The target was a low-complexity protein from Desulfobulbaceae bacterium A2: MSGGELKNTVRWLARDCPGCNMELADLRGADLVAADLKGANLRGANLREANLRRAKLQGTNLESAVLEHANLPGADLKGANLRGANLRGANLIRADLTGADLHGADLSGALLEGATGIK

The starting binder was a nanobody (VHH) of 124 residues: EVQLVESGGGLVRAGGSLRLSCAASLRSSDLTIIAMGWFRQDPGKEREFVAAITLSRGSTSYPDSVKGRFTISKDNARNAVYLQMNNLKPEDTAVYYCAVAVDYSFNRDPFRYWGQGTQVTVSS

The two are predicted to dock like this:
Amino acid sequence: MSGGELKNTVRWLARDCPGCNMELADLRGADLVAADLKGANLRGANLREANLRRAKLQGTNLESAVLEHANLPGADLKGANLRGANLRGANLIRADLTGADLHGADLSGALLEGATGIK
Amino acid sequence: EVQLVESGGGLVRAGGSLRLSCAASLRSSDLTIIAMGWFRQDPGKEREFVAAITLSRGSTSYPDSVKGRFTISKDNARNAVYLQMNNLKPEDTAVYYCAVAVDYSFNRDPFRYWGQGTQVTVSS
Repeated sequence: MSGGELKNTVRWLARDCPGCNMELADLRGADLVAADLKGANLRGANLREANLRRAKLQGTNLESAVLEHANLPGADLKGANLRGANLRGANLIRADLTGADLHGADLSGALLEGATGIK
Repeated sequence: EVQLVESGGGLVRAGGSLRLSCAASLRSSDLTIIAMGWFRQDPGKEREFVAAITLSRGSTSYPDSVKGRFTISKDNARNAVYLQMNNLKPEDTAVYYCAVAVDYSFNRDPFRYWGQGTQVTVSS
């Protein structure tokens, strides 16, 4: 298989993968709009510049994930583990972070208008 | 720990159809199949992705070379997947392999378990 076809297949699987183990996955720039990732393990995954608009991320483990410049407007992050996550420059407009663990997360430059669960 | 049994291959004329079947058997309750797919390979060449389906919502993926001609479907109760191949061309001749994904991890192809393959031959 060519590397491009394999990479596209792998990223397509991530759009519908609740509870999946995606630890350390390379999802840079991936189109994950409205993806179902409830309860998935994305610890340490690279989601730089990924499009997660309206993604279902409830209870997802995003510990130490790279979400720099990721697009997360309207994402459902209720109860997500974001400990140590890099959210620099992320678009979190109207994201729901109720109950999320943001200990050590870097929100520098993030867009937070209308987000819940952040002070 | 996963056994895969493919069937349905054979010889067909160009323009014809075949339906492949694959059933997965799990020996351990520690594994959960998250997707099933089909790949194909000519001798001496790399395996080519053909079709995949998620077992959760049934989302499908196809390369351009088979879009509109091939359709994947599933039966979750049997851990089975089917590939309907229509309008077959001589270039579709290959050994077809069923594969399953049980996780998704960095630096690895998520399709880690493979069947023995079934031959599809399309004559002109």

The site comprised a helical stretch near the target's N-terminus, bearing Thr9, Val10, Trp12 and Leu13, and the following loop, which began at Asp16. Of the binder's complementarity-determining regions (CDRs), CDR2 gathered around target Trp12 and Asp16, CDR1 met target Cys17 and Cys20, and CDR3 lay along the helix and reached target Asn21. The framework touched target Met1. Numbering is sequential along each chain and follows no antibody scheme.

All structures and outcomes described here came from computation, and none was measured in the laboratory. Each design added one mutation to the current lead, initially the starting binder.

## Design 1: p.Ser56Arg

Ser56 in CDR2, which hydrogen-bonded to target Asp16 and rested against Pro18, was replaced by arginine. The mutation was predicted to be damaging. No reliable pose emerged, so new contacts could not be assigned. Arginine can pair with aspartate, but its length may have been ill suited to such close quarters.

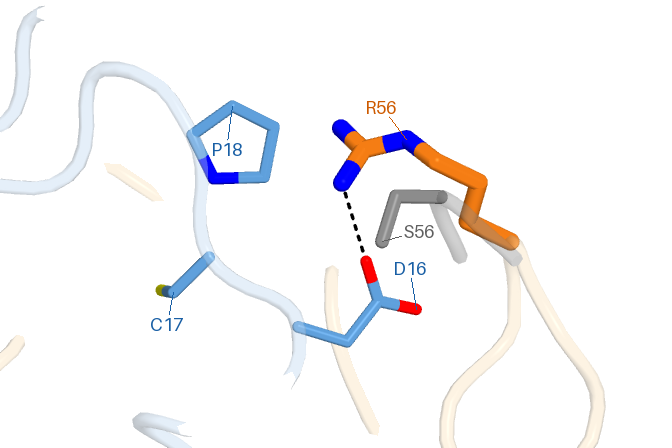
The p.Ser56Arg mutation, with the old side chain in gray, the new one in orange, and target Asp16, Cys17 and Pro18 in blue. The close-ups each come from a single predicted structure, whose polar contacts are dashed; the text goes by what most predictions agree on, which may be fewer bonds.

## Design 2: p.Ser105Lys

Lysine replaced Ser105, a CDR3 residue with no persistent target contact. This was predicted to be tolerated, without benefit, and was not kept. The lysine lay against target Glu23 but formed no salt bridge, which may explain why the opposite charges brought no gain.

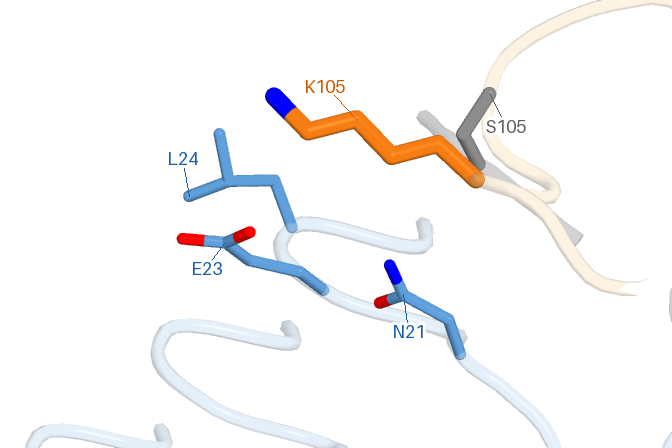
The p.Ser105Lys mutation beside target Asn21, Glu23 and Leu24.

## Design 3: p.Thr60Ile

Thr60 in CDR2 only grazed target Trp12. Isoleucine there was predicted to be tolerated, leaving the current lead unchanged. It too merely brushed the ring, although binder Ser59 gained contact with target Asp16. The added hydrophobic surface apparently found little to cover.

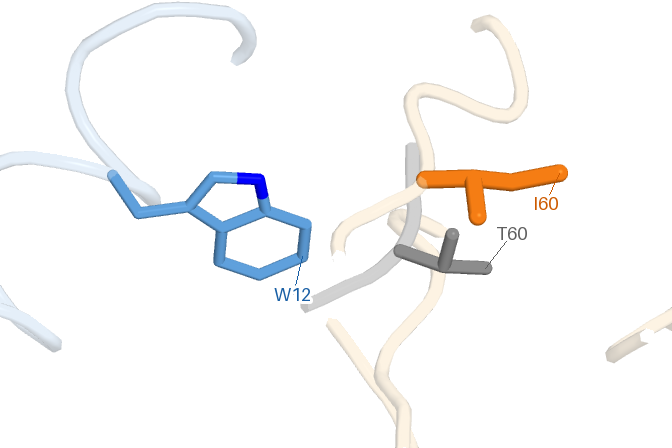
The p.Thr60Ile mutation with target Trp12.

## Design 4: p.Ala52Trp

Ala52 in CDR2, whose methyl group sat against target Trp12, became tryptophan. The exchange was predicted to be damaging, and the complex could not be modelled with confidence. A second indole ring probably did not fit where the target's own tryptophan lay.

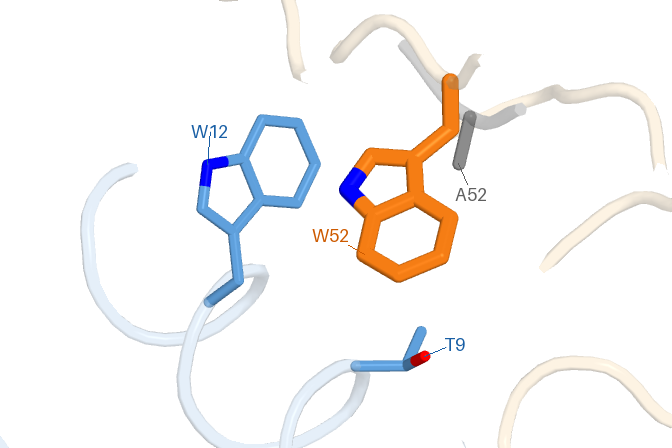
The p.Ala52Trp mutation near target Thr9 and Trp12.

## Design 5: p.Thr32Arg

Arginine was introduced in CDR1 at Thr32, which had no stable contact with the target. Predicted to be advantageous, this design became the current lead. Arg32 hydrogen-bonded to the backbone of target Pro18, while binder Ile34, Ala35 and Asp103 gained packing against target Leu13, Trp12 and Cys20, respectively. The long side chain plausibly reached a carbonyl inaccessible to threonine and helped its neighbors settle.

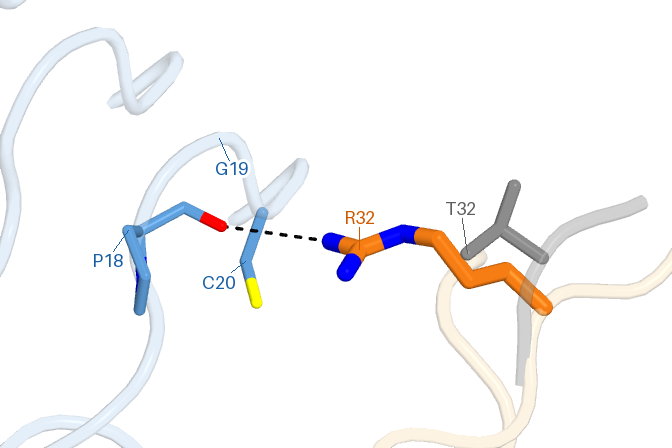
The p.Thr32Arg mutation with target Pro18, Gly19 and Cys20.

## Design 6: p.Arg57Ser

Arg57 in CDR2 formed a salt bridge and a backbone hydrogen bond with target Asp16, bonded to the backbone of target Arg15, and lay near the like-charged target Lys56. Serine in its place was predicted to be tolerated, but was not carried forward. It kept the backbone bond to Asp16 and added one through its hydroxyl. That bond, with relief of the repulsion, may have offset the lost interactions.

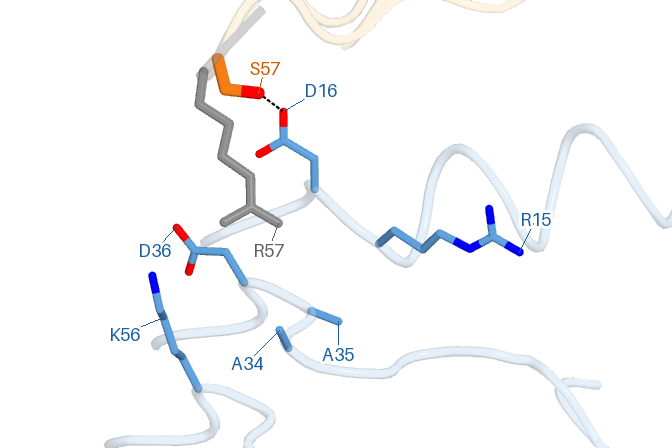
The p.Arg57Ser mutation among target residues including Arg15, Asp16, Asp36 and Lys56.

## Design 7: p.Arg32Tyr

Binder Arg32, hydrogen-bonded to the backbone of target Pro18, was changed to tyrosine. The mutation was predicted to be damaging, so arginine stayed. Without a dependable pose the cause remained uncertain, but a rigid ring might not place a donor where flexible arginine could.

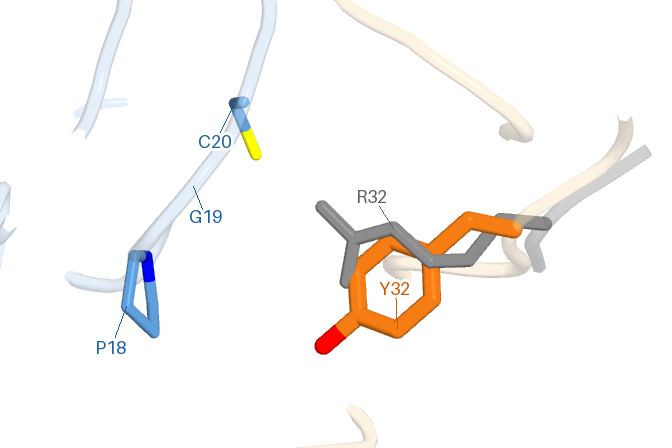
The p.Arg32Tyr mutation with target Pro18, Gly19 and Cys20.

## Design 8: p.Ser61Leu

Ser61 in CDR2 lay against target Trp12. Its replacement by leucine was predicted to be advantageous, and Leu61 joined Arg32 in the current lead. Leucine maintained the contact, and the backbone of binder Thr60 gained a hydrogen bond to Trp12, although CDR3 lost some packing against target Met1 and Thr9. An aliphatic side chain probably covered the indole better than a small polar one.

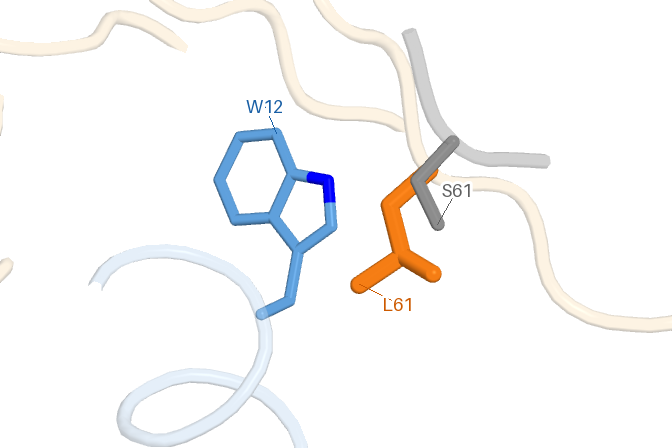
The p.Ser61Leu mutation beside target Trp12.

## Design 9: p.Leu61Phe

Phenylalanine next replaced binder Leu61 against target Trp12. This was predicted to be damaging. The ring touched both Trp12 and Arg15 of the target, and other contacts appeared, but binder Thr54 left Trp12 and binder Arg57 lost hydrogen bonds to target Arg15 and Asp16. The larger ring seemed to disturb CDR2, suggesting that leucine was near the useful size.

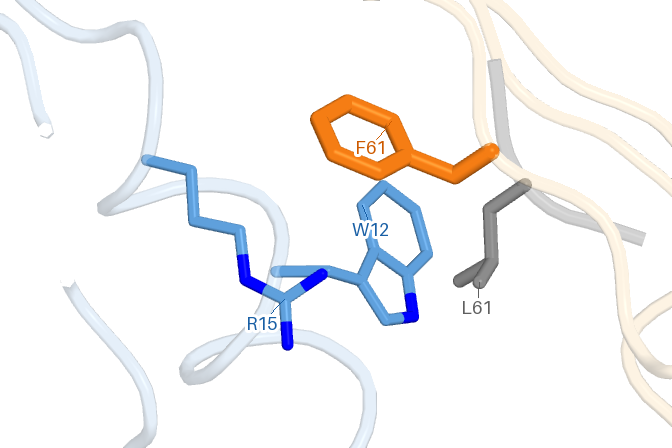
The p.Leu61Phe mutation with target Trp12 and Arg15.

## Design 10: p.Phe111Ile

Phe111 in CDR3, which packed against target Thr9, became isoleucine. The change was predicted to be severely damaging. Ile111 still touched Thr9 and also reached target Met1, while binder Thr60 lost its backbone bond to target Trp12. A β-branched residue may have altered the conformation of CDR3, but the contacts did not explain so large an effect.

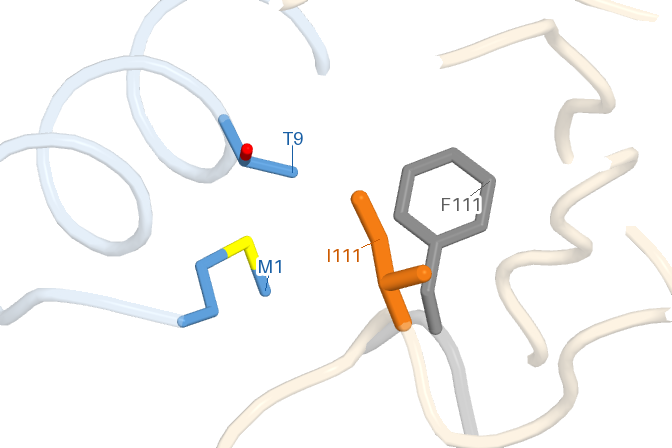
The p.Phe111Ile mutation near target Met1 and Thr9.

## Design 11: p.Ser56Asp

Aspartate replaced binder Ser56, a hydrogen-bond partner of target Asp16. It was predicted to be damaging. The new carboxylate sat close to target Asp16 and Asp36, and CDR3 lost contacts with target Asn21 and Leu13. Trading a hydrogen-bond donor for a repelling charge was the likely cause.

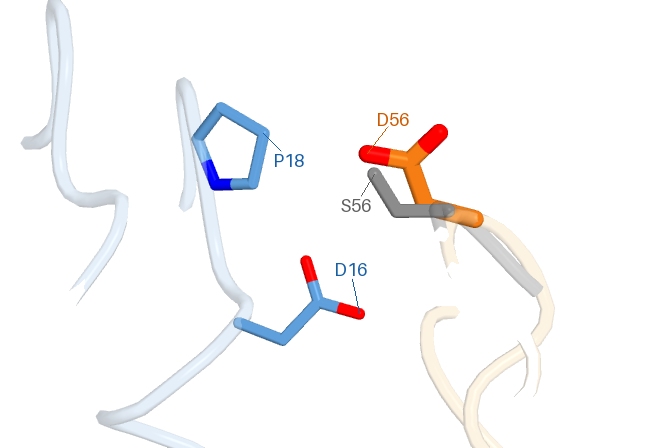
The p.Ser56Asp mutation with target Asp16 and Pro18.

## Design 12: p.Ala35Met

Ala35 in CDR1 touched target Trp12 in the current lead. Lengthening it to methionine was predicted to be strongly damaging, and no trustworthy pose resulted. As at binder position 52, a small side chain was probably needed to leave room for the target's indole.

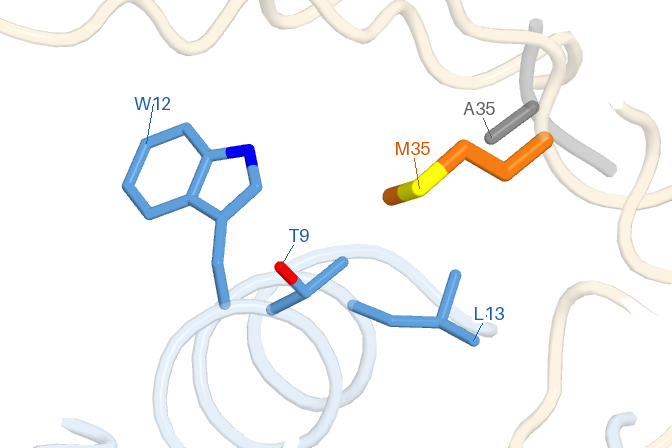
The p.Ala35Met mutation near target Thr9, Trp12 and Leu13.

## Design 13: p.Phe106His

Phe106 in CDR3, packed against target Val10, Leu13 and Met22, was changed to histidine. The mutation was predicted to be highly advantageous and entered the current lead alongside Arg32 and Leu61.

His106 occupied a different place, lying against target Glu23 and Leu24 and forming a backbone-to-backbone hydrogen bond with Glu23. Binder Tyr104 covered target Val10 and Met22 in this pose. Binder Phe49 and Ser59 gained hydrogen bonds to target Glu5 and Asp16, respectively, whereas binder Asp103 lost some contacts and Phe111 left target Thr9. The more polar ring may have favored a rearranged CDR3 that followed the target's backbone more closely.

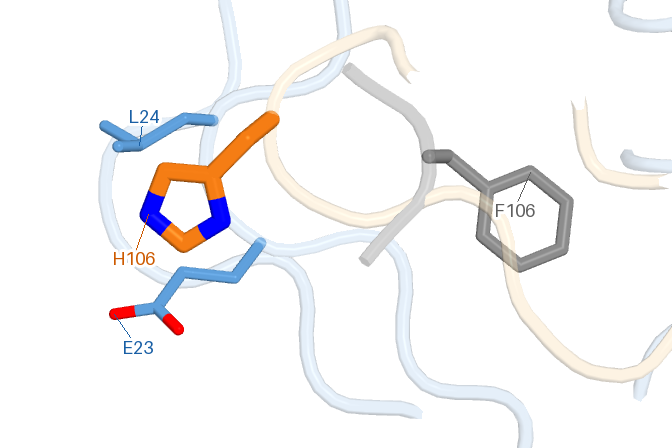
The p.Phe106His mutation with target Glu23 and Leu24, the previous binder superimposed on the new pose.

## Design 14: p.Asp109Asn

Asp109 in CDR3 rested against target Leu6. Conversion to asparagine was predicted to be tolerated, with no gain, and was not retained. The Leu6 contact persisted, while the framework exchanged a hydrogen bond to target Glu5 for one to Met1. Charge seemed to matter little between these similarly shaped side chains.

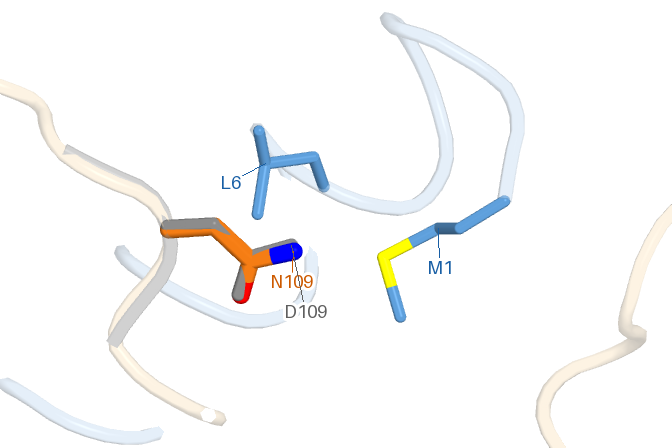
The p.Asp109Asn mutation beside target Met1 and Leu6.

## Design 15: p.Tyr104Ser

Serine replaced Tyr104 in CDR3, which packed against target Val10, Met22 and Ala25 and paired with the backbone of Asn21. The predicted effect was severely damaging. Ser104 still bonded to Asn21 through its backbone, but the packing vanished, and binder His106 lost its bond to target Glu23 and its contact with Leu24. The ring probably both covered a hydrophobic patch and braced the loop.

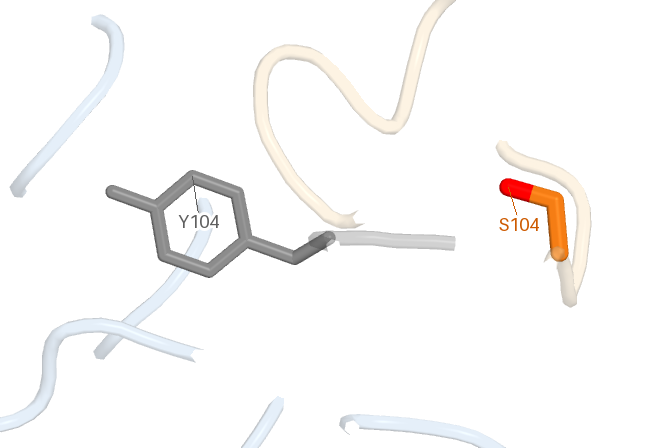
The p.Tyr104Ser mutation, with the previous binder superimposed on the new pose and no target residue near enough to be drawn.

## Design 16: p.Asn107Ser

Asn107 in CDR3 hydrogen-bonded to the backbone of target Leu24 and Asp26 and lay against Ala25 and Asp26. Shortening it to serine was predicted to be strongly damaging. Serine only skimmed these residues. An amide can donate and accept hydrogen bonds through separate atoms, and the shorter hydroxyl presumably could not span the same backbone groups.

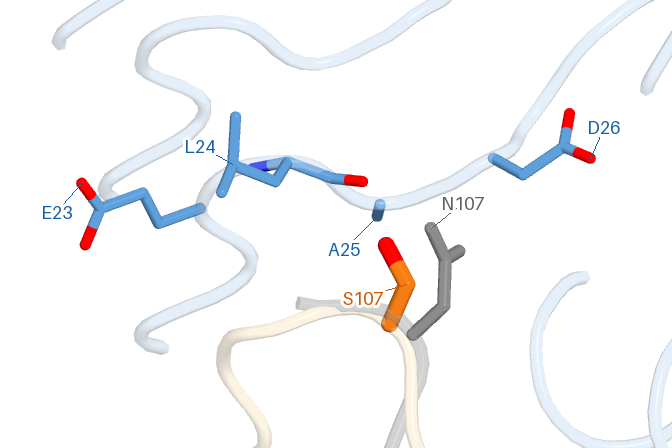
The p.Asn107Ser mutation with target Glu23, Leu24, Ala25 and Asp26.

## Design 17: p.Ser56Arg

Arginine was tried again at binder Ser56, now in the presence of Arg32, Leu61 and His106. The serine still bonded to target Asp16 and touched Pro18. Once more the mutation was predicted to be damaging. This time Arg56 formed modelled salt bridges with target Asp16 and Asp36, but binder Thr54 lost its hold on Asp16 and binder Arg57 its bond to target Arg15. The new charge pairs apparently did not compensate for disrupting the existing network.

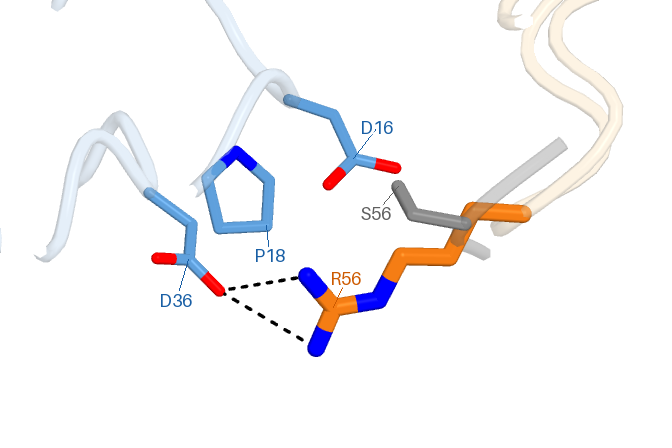
The p.Ser56Arg mutation with target Asp16, Pro18 and Asp36.

## Design 18: p.Pro110Arg

Pro110 in CDR3, seated against target Val10 and Leu13, became arginine. This was predicted to be highly damaging. Arg110 made only glancing contacts, and binder Tyr104 lost its interactions with target Val10, Asn21 and Met22. Compact, nonpolar proline likely suited this hydrophobic surface and restrained CDR3 in a way that a flexible, charged residue could not.

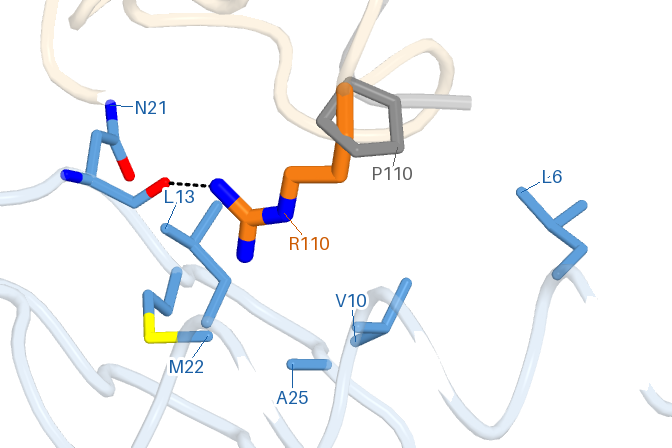
The p.Pro110Arg mutation among target residues including Val10, Leu13, Asn21 and Met22.

## The final design and the target's preferences

The best binder was design 13, p.Thr32Arg/p.Ser61Leu/p.Phe106His. It was predicted to be far better than the starting binder, and its interface was modelled with confidence.

Its sequence was: EVQLVESGGGLVRAGGSLRLSCAASLRSSDLRIIAMGWFRQDPGKEREFVAAITLSRGSTLYPDSVKGRFTISKDNARNAVYLQMNNLKPEDTAVYYCAVAVDYSHNRDPFRYWGQGTQVTVSS

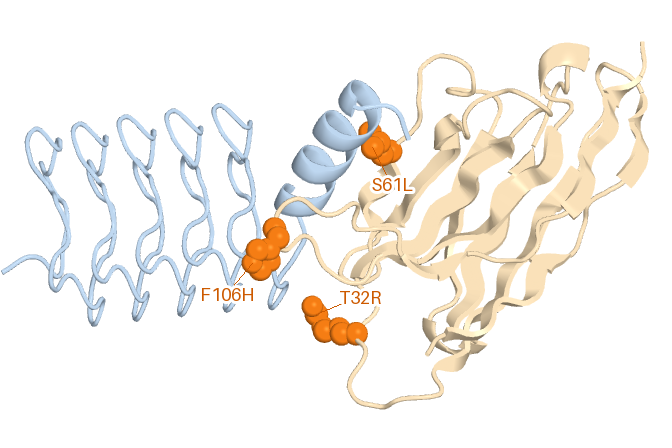
The final complex, with the target in pale blue, the binder in pale orange and the mutated side chains as orange spheres.

The predictions favored a binder that enclosed target Trp12 without crowding it, with alanine at binder positions 35 and 52 and leucine at 61. Around target Asp16 they favored a close hydrogen-bond network from binder Thr54, Ser56, Arg57 and Ser59. Position 56 did best as a small, neutral donor, whereas 57 accepted serine as well as arginine. At binder position 32, arginine supplied the reach to the backbone of target Pro18.

In CDR3, the predictions favored Tyr104 and Pro110 over the hydrophobic patch formed by target Val10, Leu13 and Met22, with polar His106 and Asn107 following the target's backbone from Glu23 to Asp26. Phenylalanine was preferred to isoleucine at binder position 111, for unclear reasons, while the changes tried at 60, 105 and 109 made little difference. The changes to avoid were excess bulk beside target Trp12, either charge at binder position 56, shortening of Tyr104 or Asn107, and a long charged residue in place of Pro110.